# Stepwise mutation of a minibinder against a C-type lysozyme inhibitor domain-containing protein

The target is a C-type lysozyme inhibitor domain-containing protein from Sphingomonadaceae.

Target sequence: MTALAVLAACVPAPPQVPPSVPRPAPSQQPQPPAPPPANWQDAPQTPGDWRMTAPGAATFANGLVTLRCNRQAGTVTLTRTGSASSPALVVRTSDTARTLAASAGATGLSVDIPARDSLLDAMAFSKGRFALEAPGTATLYVPSWTEVSRVVQDCR

Starting binder sequence: GPSARYLERLRERLELHRGDDPDDPAVQKIIDNVKWQAAEEVHGEEVRRLAKEESKQTGESVASIKAKYYEQEAAESVQAAIDILREQ

All structures and binding effects described here come from computation, not experiment.

## Step 1: R48N

Binder R48, in helix 2, lies near the like-charged target R129. In this model, R48N appears to leave binding about the same, and it is not kept. N48 makes no lasting contact, and the pose shifts, costing binder N33 its hydrogen bond to target S144 and binder Q37 its contact with target W145. These losses may offset any relief of repulsion.

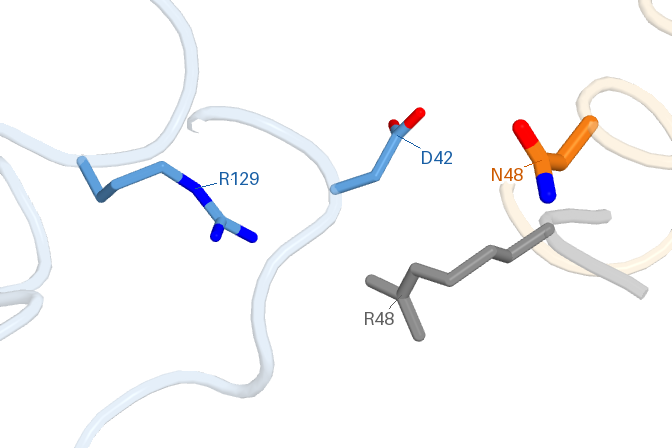
R48N near target D42 and R129, with the old side chain gray, the new one orange and target residues blue. Here and below, any dashes link polar atoms that lie close in one sampled model; the text counts only contacts that most of the models share.

## Step 2: L16M, N33K and K66E

Binder loop residue L16 rests against target M52, E147 and R150, with a backbone hydrogen bond to R150. N33, in helix 2, bonds to the target backbone at A124 and S144 and touches F125, while K66, in helix 3, grazes target D42. Compared with the parent sequence, the triple mutant shows a large loss of predicted affinity and is dropped. It has no reliable placement on the target. Losing the N33 amide is a plausible cause, but no mutation is isolated.

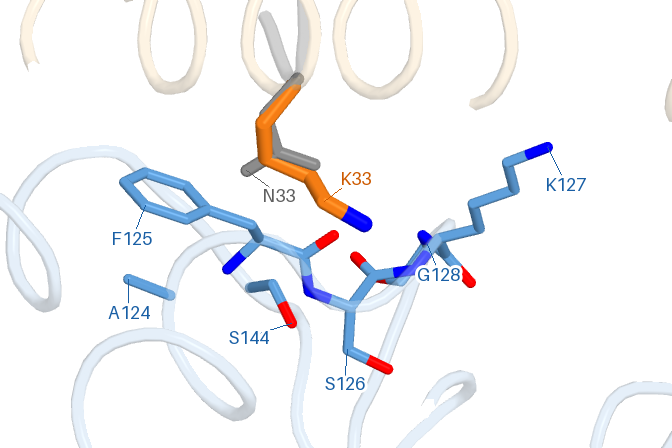
N33K, overlaid on the parent pose, with target A124, F125, S126, K127, G128 and S144.

## Step 3: N33R

This step changes only binder N33, the link to the target backbone at A124 and S144. With N33R, predicted binding goes down, so the parent sequence stands. R33 still touches target F125 but bonds to the S126 backbone instead, and binder Q37 loses its bond to target S144. A short amide that both donates and accepts hydrogen bonds probably fits here better than a long cation.

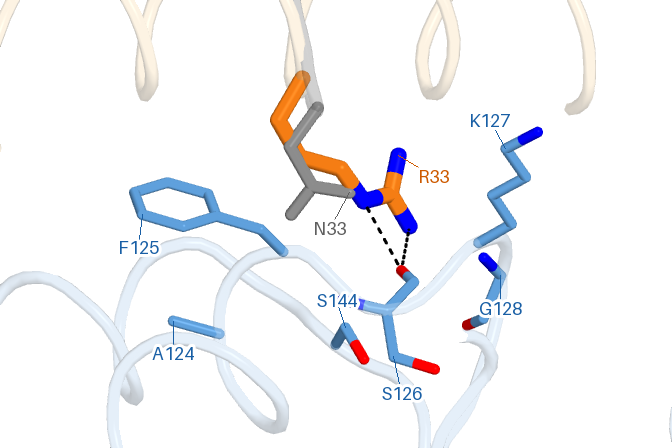
N33R with target A124, F125, S126, K127, G128 and S144.

## Step 4: E71K

Binder E71, in helix 3, has no persistent target contact. Predicted affinity improves with E71K, and this variant becomes the parent sequence. K71 also stays clear of the target, although binder H17 gains a hydrogen bond to target Q153. Any benefit is presumably indirect.

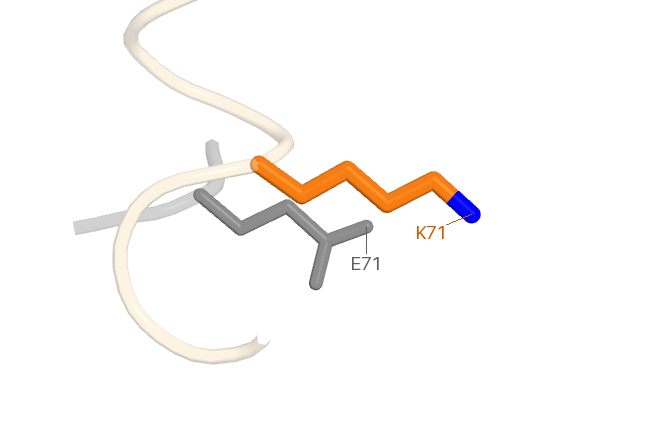
E71K, with no target residue close enough to draw.

## Step 5: H17T

Binder loop residue H17 lies against target T146, S149 and R150 and hydrogen-bonds to S149, R150 and Q153. In this model, H17T appears to make the binder far worse at binding, and it is discarded. No dependable pose emerges. Threonine is probably too short to reproduce the ring's packing and polar contacts along this target helix.

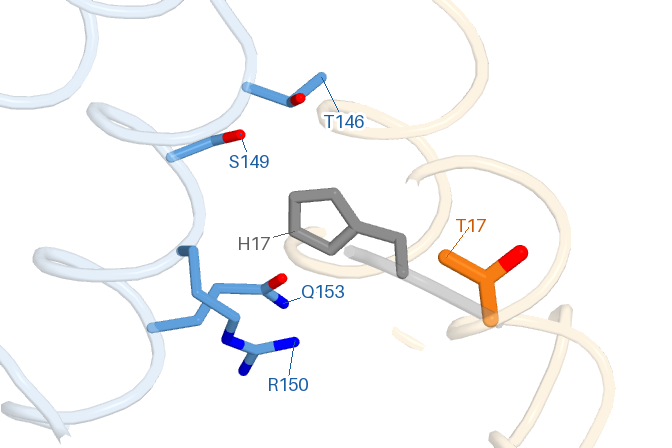
H17T, overlaid on the parent pose, with target T146, S149, R150 and Q153.

## Step 6: A63W

Binder A63, in helix 3, only brushes target Q41. Relative to the parent sequence, A63W shows a loss of predicted affinity and is not retained. W63 reaches target K127, while binder I30 loses contact with target Q153. The bulky ring may gain its contact at the expense of fit elsewhere.

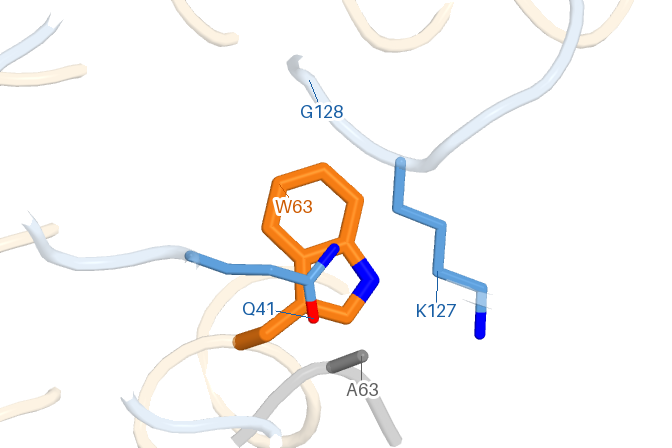
A63W with target Q41, K127 and G128.

## Step 7: R13Y

Binder R13, in helix 1, lies against target W145 and makes a backbone hydrogen bond to T146. With R13Y, computed binding falls sharply, and the parent sequence is unchanged. The variant cannot be placed with confidence. Arginine can form a cation–π interaction with tryptophan, which a rigid, neutral tyrosine may be unable to replace.

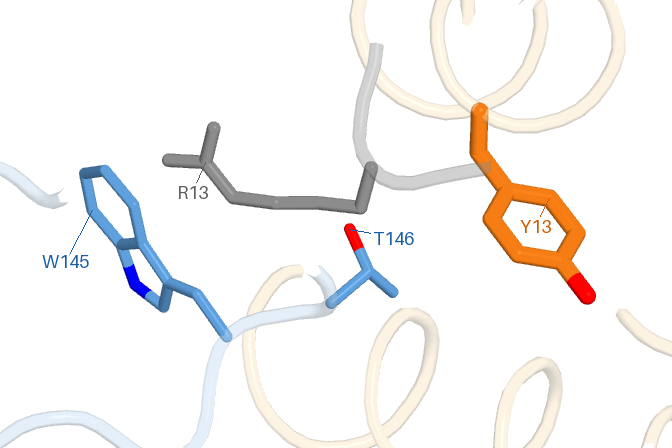
R13Y, overlaid on the parent pose, with target W145 and T146.

## Step 8: V27N, K29L and E41M

These binder positions all lie in helix 2. V27 skims target Q153, K29 leans on target F125, and E41 now makes only slight contact with target W145. Predicted affinity is greatly diminished versus the parent sequence, and the mutations are dropped. With no trustworthy pose to inspect, the loss cannot be assigned to any one of them.

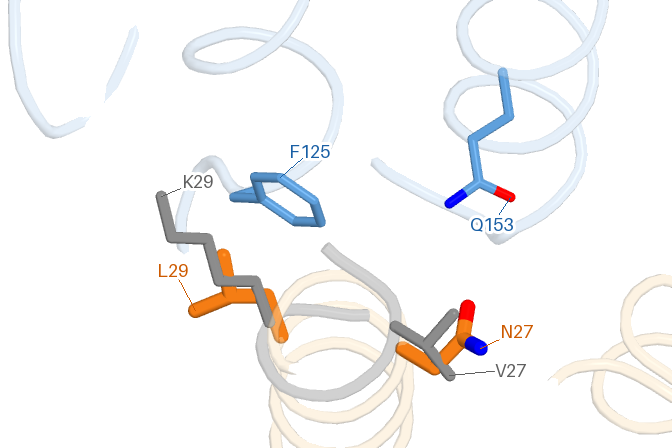
K29L and V27N with target F125 and Q153.

## Step 9: A26F, W36Y and A63W

In binder helix 2, A26 lightly touches target F125 and Q153, and W36 rests on target K127. A63, in helix 3, brushes target Q41. In this model, the combination appears to improve binding, and it becomes the parent sequence.

F26 nestles against target F125, S149, V152 and Q153. Y36 has no lasting contact, W63 covers target K127 and G128, and binder I30 loses contact with target Q153. Filling a partly hydrophobic patch with F26 is a plausible source of the gain, since A63W alone is unfavorable. However, Y36 may also make room for W63 at K127, and neither A26F nor W36Y is tested alone.

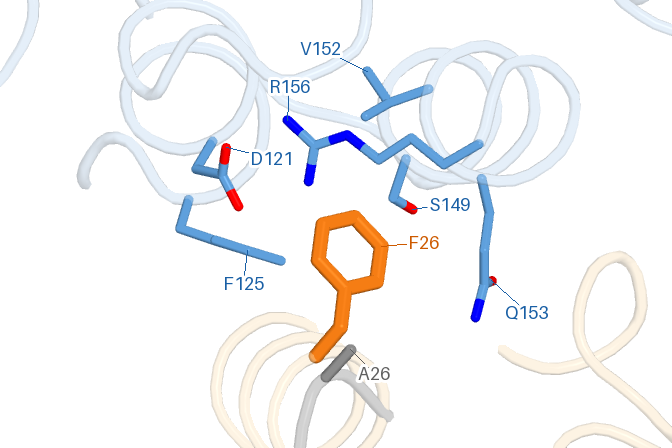
A26F with target D121, F125, S149, V152, Q153 and R156.

## Step 10: R5E

Binder R5, in helix 1, makes no sustained target contact. Against the parent sequence, R5E shows a loss of predicted affinity and is set aside. E5 is likewise out of contact, while binder Y36 picks up target K127 and binder W63 loses target G128. These distant changes do not clearly explain the result.

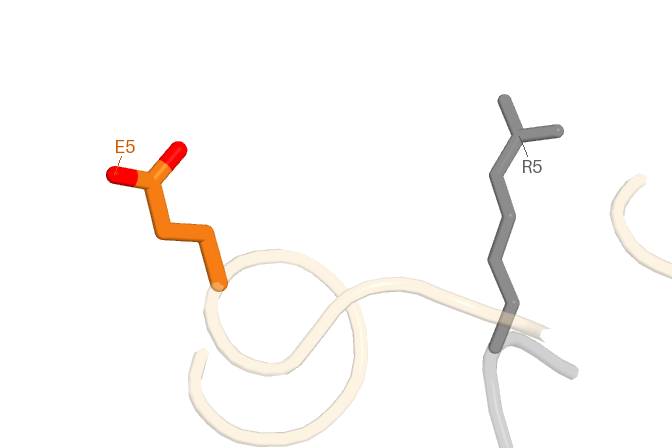
R5E, with the parent binder overlaid on the new pose and no target residue close enough to draw.

## Step 11: F26L, N33D and V34M

In binder helix 2, F26 contacts target F125, S149, V152 and Q153, N33 bonds to the target A124 backbone, and V34 grazes target T146. With these mutations, predicted binding drops steeply, and none is kept. The model finds no convincing pose. Leucine offers less surface than phenylalanine, and aspartate lacks asparagine's side-chain hydrogen-bond donor, but the effects cannot be separated from each other or from V34M.

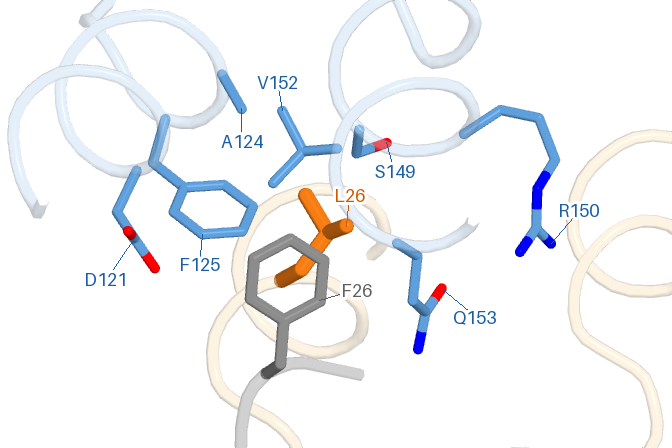
F26L, overlaid on the parent pose, with target D121, A124, F125, S149, R150, V152 and Q153.

## Step 12: R13Q

Binder R13 still contacts target W145 and bonds through its backbone to T146. Predicted affinity is diminished with R13Q, so the parent sequence stays. Q13 keeps these contacts and adds packing and a hydrogen bond at T146, but binder L16 loses its packing against target R150, and binder H17 its bond to that residue. A flexible glutamine seems better tolerated than tyrosine, though neither supplies arginine's charge beside W145.

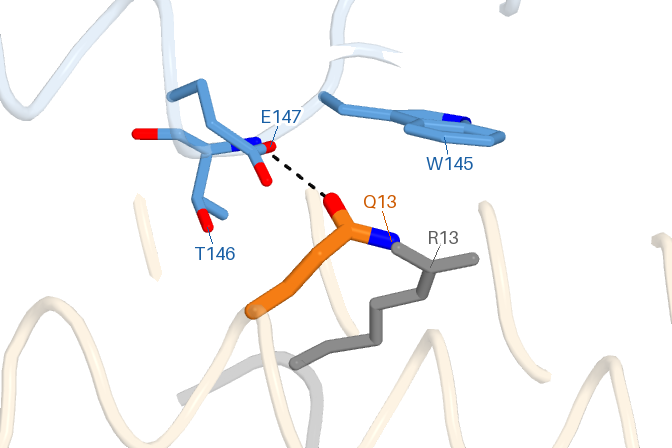
R13Q with target W145, T146 and E147.

## Step 13: H17Q

Binder H17 now bonds to the target T146 backbone as well as to S149, R150 and Q153. In this model, H17Q appears to leave the binder much worse at binding, and it is rejected. Q17 only skims those residues. Together with H17T, this suggests that polarity is insufficient and that the ring's shape and hydrogen-bond geometry matter.

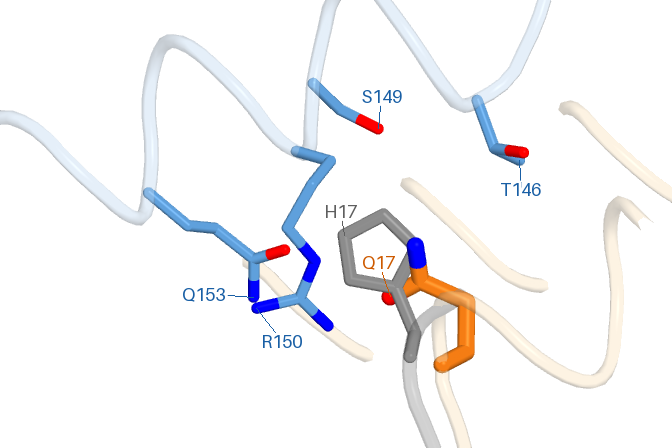
H17Q with target T146, S149, R150 and Q153.

## Step 14: R49A

Binder R49, in helix 2, has no consistent target contact. Compared with the parent sequence, R49A shows a gain in predicted affinity and is carried forward. A49 makes no lasting contact either, so the interface does not explain the gain. Alanine's preference for helices could contribute.

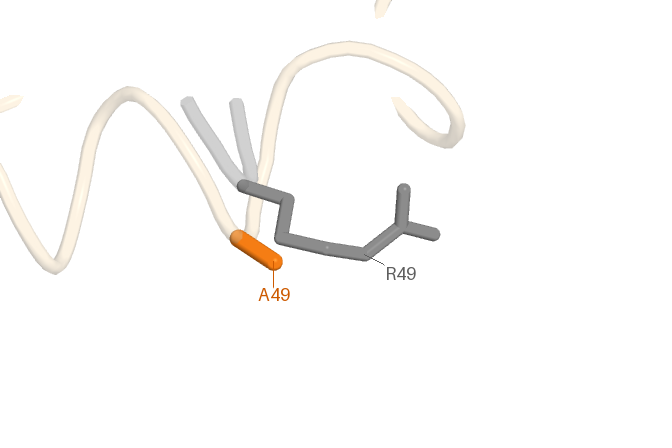
R49A, with no target residue close enough to draw.

## Step 15: L16P

Binder L16 contacts target M52, E147 and R150, with a backbone hydrogen bond to R150. With L16P, predicted binding stays about level, and the parent sequence is retained. P16 touches target T146, E147 and R150 but gives up M52 and the hydrogen bond, while binder V34 gains packing against target T146. The gains and losses may roughly cancel.

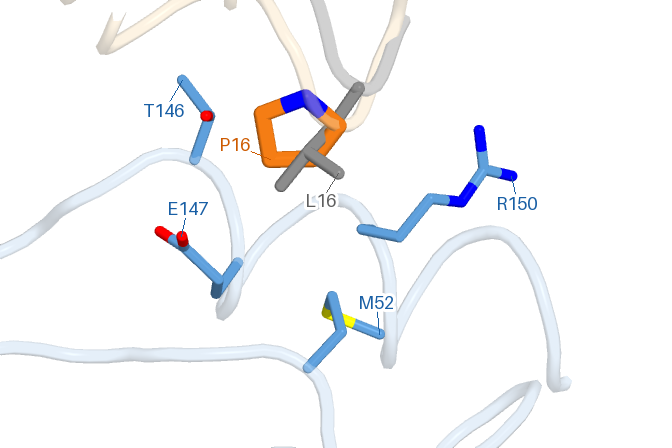
L16P with target M52, T146, E147 and R150.

## The resulting design

The best design carries A26F, W36Y, R49A, A63W and E71K. It is predicted to bind far better than the starting binder, and its interface is modelled with confidence.

Final binder sequence: GPSARYLERLRERLELHRGDDPDDPFVQKIIDNVKYQAAEEVHGEEVRALAKEESKQTGESVWSIKAKYYKQEAAESVQAAIDILREQ

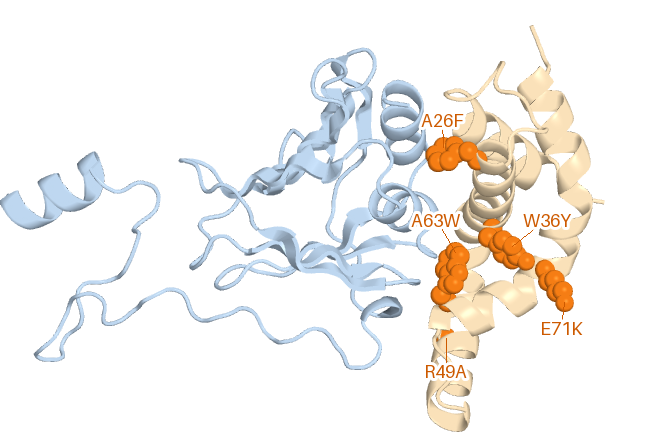
The final complex, with the target pale blue, the binder pale orange and the side chains that differ from the start as orange spheres.

## What the predictions favor

Along target residues W145 to Q153, the predictions favor arginine at binder position 13, against W145, and histidine at 17, bonding to T146, S149, R150 and Q153. Binder D20 forms a salt bridge with target R150, although it is never varied. Position 16 accepts leucine or proline.

Around target F125, the favored design has an aromatic residue at binder position 26, flanked by K29 and I30. The short amide of binder N33 bonds to the target backbone at A124 and S144, with binder Q37 also bonding to S144. In helix 3, binder V62 meets target D42 and W63 covers target K127 and G128, but W63 is favored only in combination with F26 and Y36.

The predictions argue against tyrosine or glutamine at 13, threonine or glutamine at 17, and a charged residue at 33, where only arginine is tested alone. Away from the interface, they favor R5, A49 and K71, a pattern that net charge alone does not explain.